The starting design was an 88-residue helical minibinder, modelled against the phosphohistidine phosphatase of Orrella marina. Every structure and binding effect described here came from computation, and none was measured.

Target sequence: MKNQQRPNMKTLWLVRHAQAVPYEDNNQDKDRRLTDLGTEQASKLASFLQDENVKVDLMIVSSATRTQQTANIIQQSTQGVVGSSLVVDDLYLATQDALWEIVTQVDDATESLMIVGHNPGLEMLAVRFLPSLTGLGTGDLVKVRFDCLSWAEAGPDVVTEARHI

Starting binder sequence: DEEYRRRFAFIEAAVKFFRENRNSPLFRSLFSDPNGRIFYDRMERLERAYGSGDFEGVKEEAFGSDNAFDDLRDLIMMLEKELREFRR

Backbone model:
């Protein structure tokens, strides 16, 4: 009887990396680091996640410096929010379809997944579940909840909540 | 200053890249659904402003918000990456 109220939920958190310098001296896009404002953006995001008692079972992070710095600030500035974290090179400047392919292959034991990635792929993916989204800025967060037990079954048809935070 | 010159040089390169590739099968595939339309529309507006000499329009699309240039750079870098992988 009590189990009938248990949600069959997968939660996806989409994080666009915080603001980064427009260029590095070595002219390598992958190495662009966060600005001071970017560090503040990531710290504010971390505070939000802590204050809301968010739980993220797995955080997957693009291999770019700016995404890893954003993820590191989230992890270091919170307690009990991030379960495990993994750098995934295929997230670097991934298209929405490449992002979604990765999401649908996540182990189903993961109930809440966070991606720290890049536009435009990230914003395009977010609009799939939150059509009212007008833009995903640096350091922004979108939450999507799916009424499913498997990441392979996640999709627009089973979205129960989508919010731009 | 040098930062603005680098940004304007990138804008010119981005417009050339978009013009050369906008009708390719890859670009059509990446932007065929409504979810990608916002980014495609931004590139069209930038290209149109650039091509007509509308300097204020170029500035609005590339510098009009805190994220405008980052969005343009990430978009072009993603497309260049996909094009390289597609050609393989």
């Amino acid at each position: 009887m009590k189990n009938q109220q248990r949600p069959n939920m997968k939660t996806l958190w989409l994080v666009r990396h915080a603001q980064a310098v427009p260029y590095e001296d070595n002219n390598q896009d992958k190495d662009r680091r966060l600005t001071d404002l970017g560090t503040e953006q990531a710290s504010k995001l971390a505070s939000f996640l802590q204050d809301e008692n968010v739980k993220v079972d797995l955080m997957i992070v693009s291999s770019a410096t700016r995404t890893q710095q954003t993820a590191n600030i989230i992890q270091q500035s919170t307690q009990g929010v991030v379960g495990s974290s993994l750098v995934v090179d295929d997230l670097y400047l991934a298209t929405q379809d490449a992002l979604w392919e990765i999401v649908t292959q996540v182990d189903d034991a993961t109930e809440s997944l966070m991606i720290v990635g890049h536009n435009p792929g990230l914003e395009m993916l977010a609009v799939r579940f939150l059509p009212s989204l007008t833009g995903l800025g640096t350091g922004d967060l979108v939450k999507v909840r799916f009424d499913c037990l498997s990441w392979a079954e996640a999709g627009p048809d089973v979205v129960t909540e989508a919010r731009h935070i | 200053d040098e930062e603005y010159r680098r940004r304007f040089a990138f804008i010119e390169a981005a417009v050339k890249f978009f013009r050369e590739n906008r009708n390719s099968p890859l670009f059509r595939s990446l932007f065929s659904d409504p979810n990608g339309r916002i980014f495609y529309d931004r590139m069209e507006r930038l290209e149109r402003a650039y091509g007509s000499g509308d300097f204020e329009g170029v500035k609005e699309e590339a510098f009009g918000s805190d994220n405008a240039f980052d969005d343009l750079r990430d978009l072009i870098m993603m497309l260049e990456k996909e094009l390289r992988e597609f050609r393989r």

The binder's fifth helix made most of the contacts. Its Asp70, Asp71 and Asp74 formed salt bridges with a cluster of target arginines, Arg16, Arg32 and Arg66, while its Asn67 hydrogen-bonded to target Thr138. On one side, the binder's first helix and its Phe69 and Arg73 met the target loop carrying Pro22 and Tyr23. On the other, binder Asn35, Phe39, Leu75 and Met78 covered a largely nonpolar target patch around Pro120, Met124 and Val127. Each round mutated the best binder so far, called the parent.

Round 1 introduced Asp74Glu, which was predicted to improve binding. The aspartate had paired with target Arg32 and Arg66 but also lay near the like-charged Asp29. Longer by one methylene, the glutamate paired with target Arg16 and Arg66 and hydrogen-bonded to His17, His118 and the backbone of Asn119. The extra reach probably carried the carboxylate away from repulsion and into a pocket rich in hydrogen-bond donors. This variant became the parent.

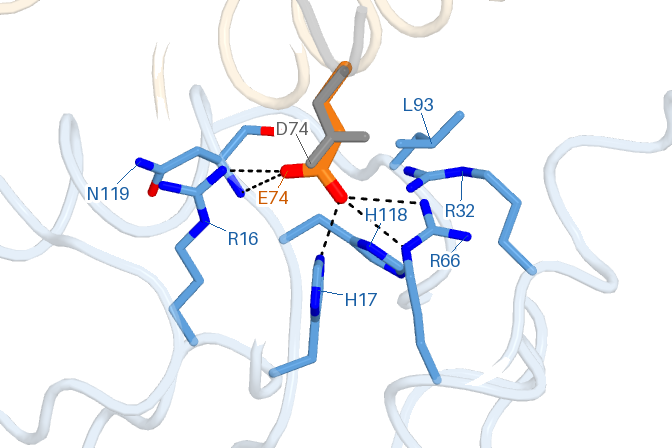
Asp74Glu among target Arg16, His17, Arg66 and His118, with the old side chain gray, the new one orange and target residues blue. Here and below, any dashes link polar atoms that lie close in one sampled model; the discussion ignores those that don't recur across predictions.

Round 2 paired Phe39Glu with Glu82Lys, and the prediction was far looser binding than the parent's. No reliable bound arrangement emerged. Phe39, in the binder's third helix, had rested on target Pro120, Glu123 and Met124, and Glu82 on target Thr95. An acid on a mostly nonpolar surface, beside another acid, was a plausible cause, although the charge reversal at 82 may have contributed.

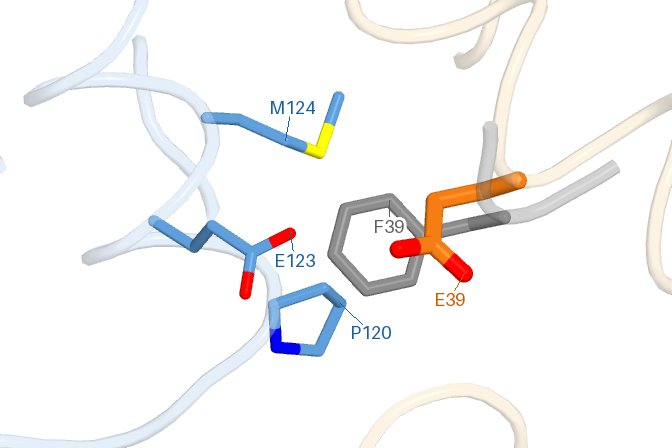
Phe39Glu with target Pro120, Glu123 and Met124.

What Asn67His and Glu74Lys produced in round 3 was much weaker predicted binding. The model could not place the binder with confidence. Lysine offered a positive charge to the target arginines that had held Glu74, which would be expected to repel it. Histidine may also have disturbed the hydrogen bonds from binder position 67 to target Thr138.

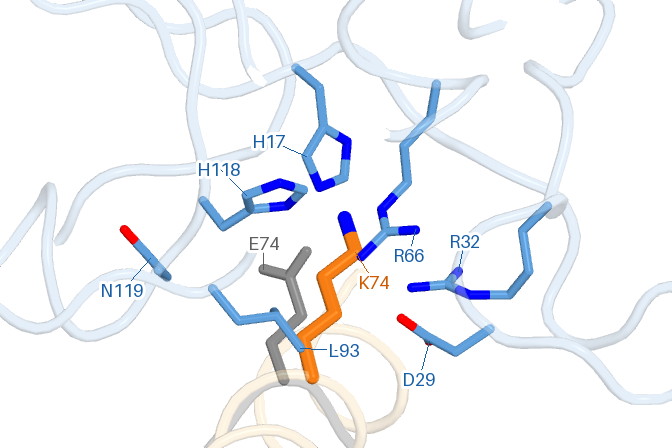
Glu74Lys, laid onto the parent's pose, near target His17, Arg32, Arg66 and His118.

In round 4's variant, Asn35Gln with Phe69Val, the computed interaction was weakened. Gln35 kept the contact with target Val127 and extended to Met124 and Arg128. Val69, however, did not hold target Tyr23 as the phenylalanine had, and binder Glu3 and Arg7 came away from target Pro22. Loosening along that loop seemed the likelier cause, though the mutations were not separated.

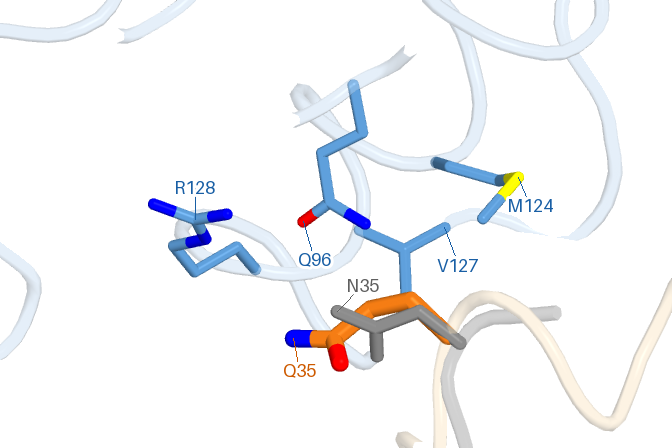
Asn35Gln with target Gln96, Met124, Val127 and Arg128.

Introduced together in round 5, Phe39Val and Arg73Gln had essentially no effect on predicted binding. Valine retained only target Met124 from the phenylalanine's patch. Gln73 merely grazed target Pro22 and Tyr23, giving up the arginine's salt bridge to Asp29 but also its unfavorable closeness to Arg32. Binder Met77 gained target Tyr23 as binder Arg6 lost it. Gains and losses may have cancelled, and the parent was kept.

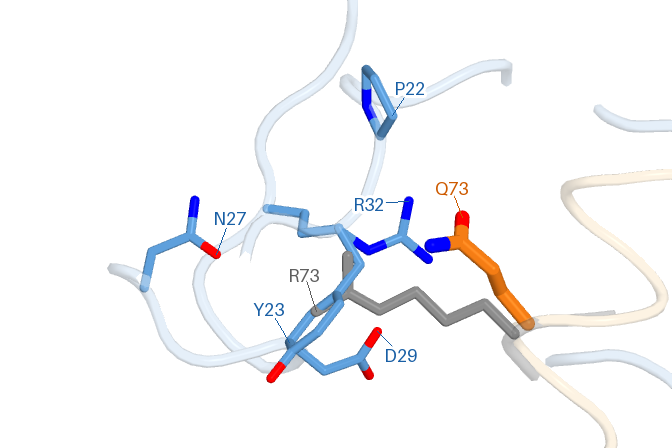
Arg73Gln with target Pro22, Tyr23, Asp29 and Arg32.

Round 6 combined Glu3Arg with Glu74Lys and was predicted to be much looser than the parent. The complex had no dependable pose. Binder Glu3 had only leaned on target Pro22 at the edge of the interface, so the stronger suspect was the change shared with round 3, a lysine facing the target's arginines.

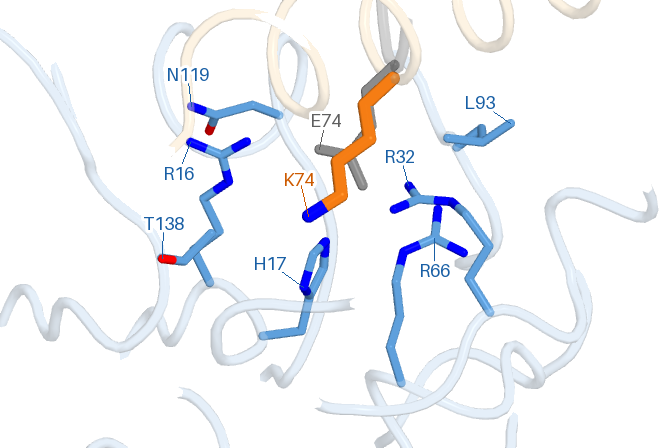
Glu74Lys, superimposed on the parent's pose, near target Arg16, His17, Arg32 and Arg66.

What Phe10Met and Glu74Leu gave in round 7 was a large drop in predicted binding. The binder found no convincing placement. Its Phe10 had only brushed target Tyr23, whereas leucine at 74 could supply neither the salt bridges nor the side-chain hydrogen bonds of glutamate. This suggested that avoiding a positive charge was not enough for so polar a pocket.

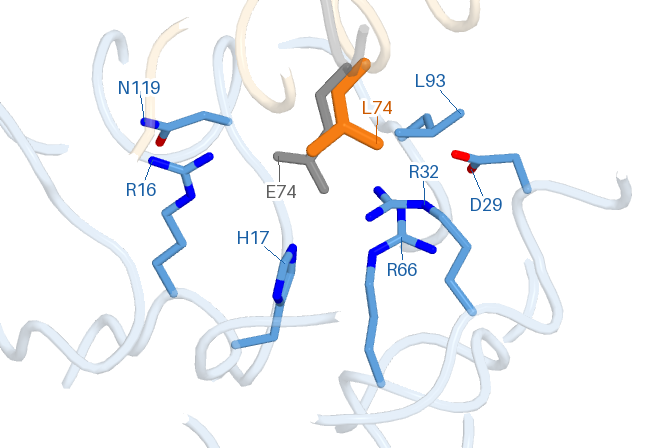
Glu74Leu, laid onto the parent's pose, near target Arg16, His17, Arg66 and Asn119.

In the Leu30Asn and Glu82Pro variant of round 8, the modelled interaction was greatly weakened. No trustworthy complex was obtained. Leu30, in the binder's second helix, had lightly touched target Thr95 and Met124, and Glu82 had rested on Thr95. Such modest contacts hardly explained the result. Proline may have disrupted the fifth helix, or asparagine the binder's own packing.

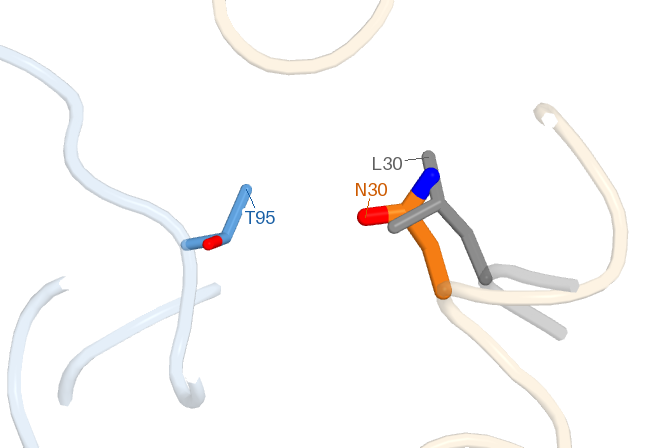
Leu30Asn beside target Thr95.

Round 9 brought in Leu30Ala and Glu74Gln, which were predicted to impair binding severely. The bound arrangement was again uncertain. Glutamine has the reach of glutamate and can form hydrogen bonds, but lacks the charge to pair with target Arg16 and Arg66. That pointed to a need for the charge itself, with the caveat that trimming binder Leu30 could have had its own cost.

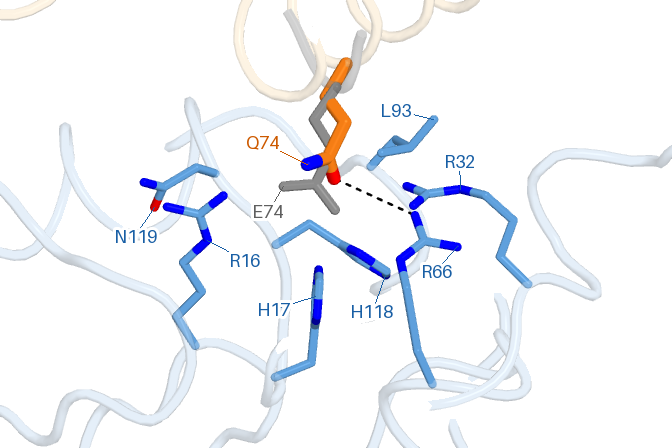
Glu74Gln among target Arg16, His17, Arg66 and His118.

Round 10 tested Asp70Gln alone, and it came out far looser than the parent in the prediction. In the parent, Asp70 had bridged target Arg16 and Arg32. Glutamine replaced those salt bridges with hydrogen bonds to Arg32 and the backbone of Ala20, and binder Arg73 lost its hydrogen bond to target Pro22. Neutral hydrogen bonds were apparently a poor substitute for an acid beside this cluster.

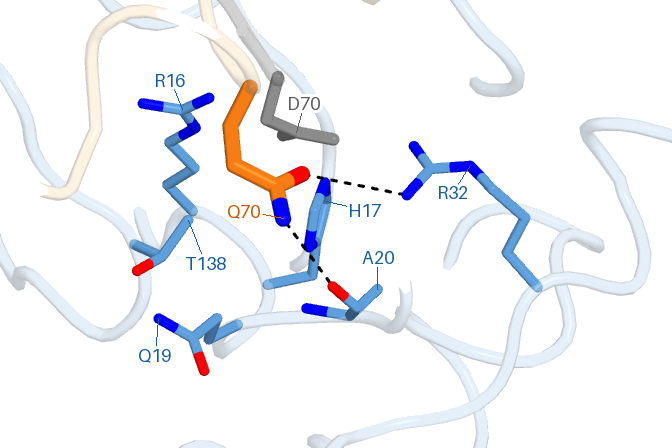
Asp70Gln with target Arg16, Ala20, Arg32 and Thr138.

What Asn35Ser, Glu74Lys, Leu75Ile and Lys81Arg yielded in round 11 was much weaker computed binding. The model settled on no credible pose. In the parent, binder positions 35, 75 and 81 had lain by target Val127, Pro120 and Tyr92, respectively. The changes there were fairly conservative and could not be judged individually, since the charge reversal at 74 may have been sufficient by itself.

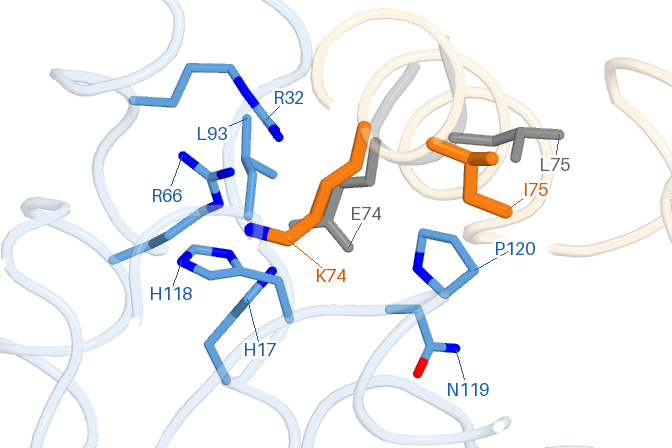
Glu74Lys and Leu75Ile, laid onto the parent's pose, near target Arg32, Arg66, His118 and Pro120.

In round 12's variant, Asn35Val with Arg73Gln, the predicted interaction was strengthened. Val35 lay against target Met124 as well as Val127, a nonpolar side chain on a nonpolar surface. Gln73 sat on target Pro22 and Tyr23 and hydrogen-bonded to the Tyr23 backbone, without the arginine's repulsion from Arg32. Binder Phe10 and Met77 settled onto Tyr23, while binder Arg6 left it for a salt bridge with target Glu24.

Arg73Gln had also been in the neutral round 5, so its partner mutation seemed to matter, but neither change was tested alone. Both were carried forward in the new parent.

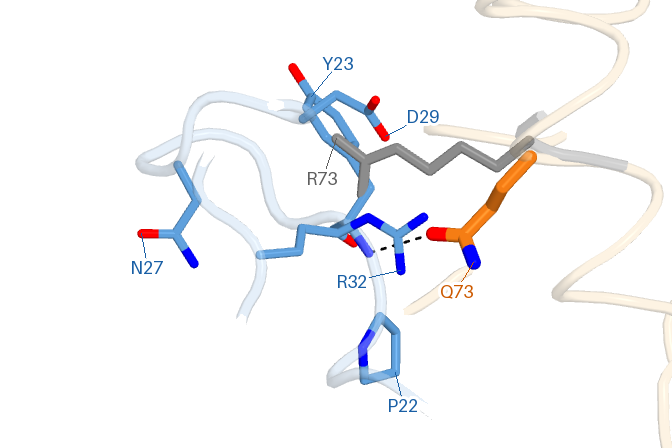
Arg73Gln beside target Pro22, Tyr23, Asn27, Asp29 and Arg32.

When Met78Phe and Glu82Gln were introduced in round 13, predicted binding was about unchanged. The ring at 78 covered the same target residues as methionine had, Leu93, Thr95 and Pro120. Gln82 exchanged contact with target Thr95 for a hydrogen bond to the Leu93 backbone. The surface seemed to accept either large nonpolar side chain, and the parent stayed.

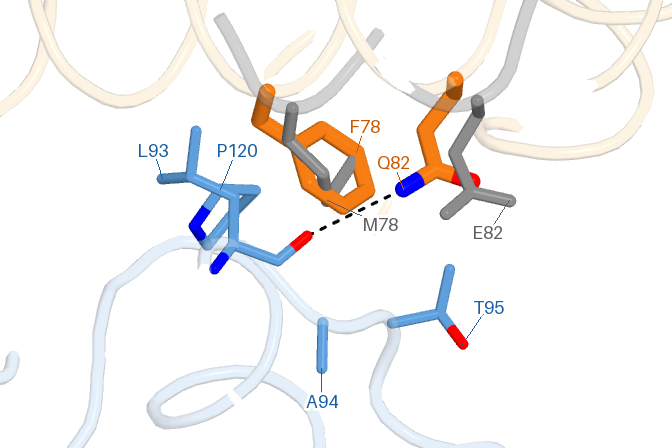
Met78Phe and Glu82Gln with target Leu93, Ala94, Thr95 and Pro120.

Round 14 paired Arg7Asn with Phe69Ile and was predicted to be looser than the parent. Both original residues had only skimmed target Pro22, and neither replacement kept a steady contact. The salt bridge from binder Arg6 to target Glu24 also went, as did binder Lys81's contact with target Tyr92. As in round 4, a smaller, branched residue at 69 accompanied a decline, hinting that the ring helped support the binder along this loop.

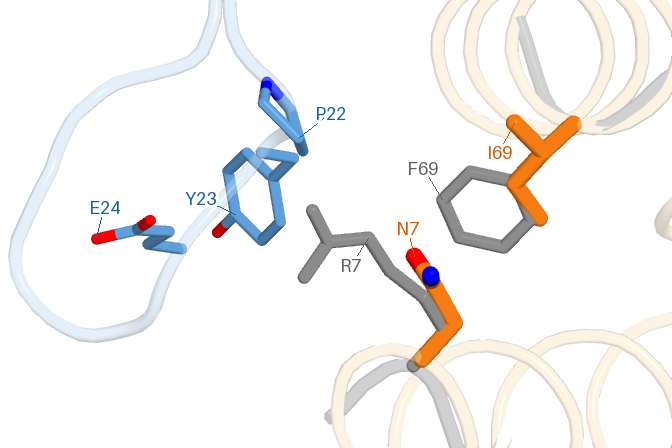
Arg7Asn and Phe69Ile near target Pro22, Tyr23 and Glu24.

What Leu30Arg and Leu75Ala produced in round 15 was weaker modelled binding. Arg30 gained a salt bridge with target Asp97, and Ala75 still touched target Pro120. However, binder Phe39 lost Pro120 and binder Glu82 lost target Thr95. The new charge pair probably did not repay the removal of leucine bulk around the nonpolar patch.

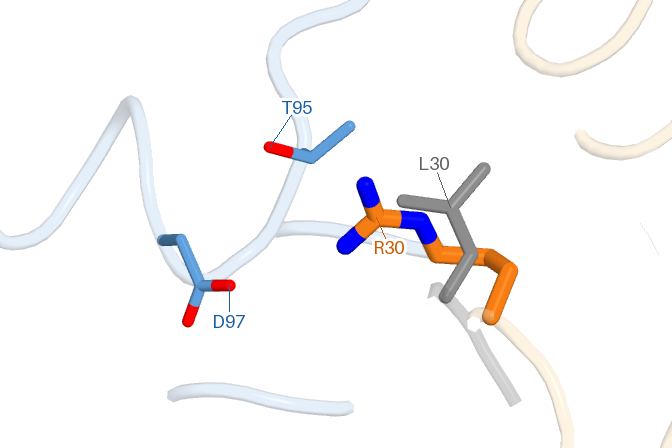
Leu30Arg with target Thr95 and Asp97.

In the round 16 variant, carrying Asn21Tyr, Met78Phe, Glu82Gln and Phe86Ser, the computed interaction was strengthened. Phe78 lay on target Thr95 and Pro120, without methionine's contact to Leu93, and Gln82 only grazed Leu93 and Thr95. Elsewhere, binder Asp33, Val35 and Asp70 gained contacts with target Met124, Glu123 and Thr138, respectively.

Because the mutations at 78 and 82 had been neutral in round 13, the difference implicated Asn21Tyr, Phe86Ser or their combination with that pair. Neither position held a steady target contact before or after, so any effect was presumably indirect. All four mutations entered the parent.

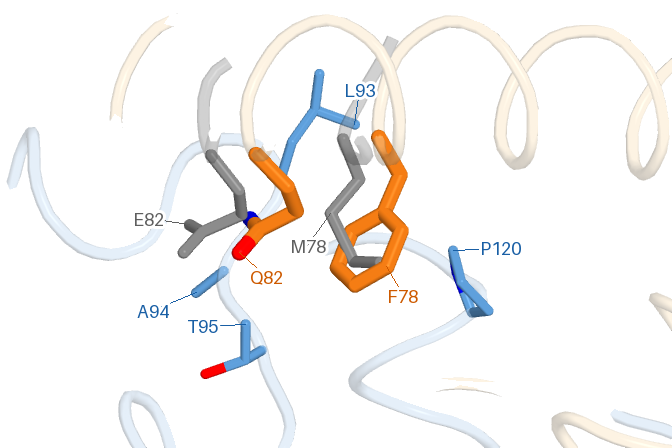
Met78Phe and Glu82Gln beside target Leu93, Ala94, Thr95 and Pro120.

Round 17 introduced Tyr4Arg, which had no appreciable effect on predicted binding. Neither side chain, in the binder's first helix, engaged the target steadily, which fitted the result. Binder Asp71 came near the like-charged target Glu123 without evident cost. The mutation was not kept.

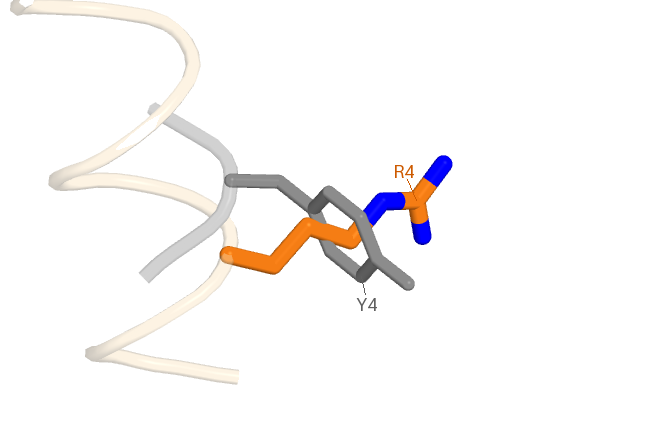
Tyr4Arg, with no target residue close enough to be drawn.

The best design overall was that of round 16, carrying Asn21Tyr, Asn35Val, Arg73Gln, Asp74Glu, Met78Phe, Glu82Gln and Phe86Ser. It was predicted to bind far better than the starting design, with a confidently modelled interface.

Final binder sequence: DEEYRRRFAFIEAAVKFFREYRNSPLFRSLFSDPVGRIFYDRMERLERAYGSGDFEGVKEEAFGSDNAFDDLQELIMFLEKQLRESRR

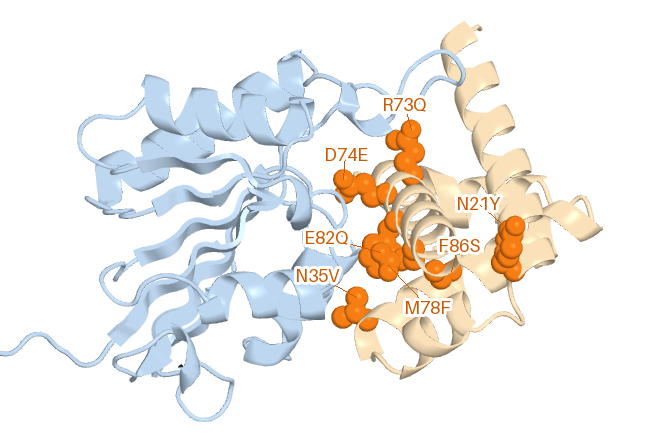
The final complex, with the target pale blue, the binder pale orange and the side chains that differ from the start as orange spheres.

Above all, the predictions favored acids on the binder's fifth helix facing the target's arginine cluster. Glutamate at 74 reached target Arg16, Arg66, His17 and His118 and outperformed aspartate, while every variant with lysine, leucine or glutamine there fared far worse, always alongside other mutations. Aspartate at 70 was strongly preferred to glutamine, although its steady contact in the final model was with target Thr138. Binder Asp71 paired with target Arg16, and binder Asn67 hydrogen-bonded to Thr138.

Around that polar center, the predictions favored nonpolar cover for target Pro120, Met124 and Val127, supplied by valine at binder position 35, phenylalanine at 39, leucine at 75 and methionine or phenylalanine at 78. Along target Pro22 and Tyr23, the better designs kept phenylalanine at binder position 69 and used glutamine at 73. On the less certain evidence of combined mutations, the changes to avoid were an acid at 39, proline at 82, smaller residues at 69 or 75, and replacement of Leu30.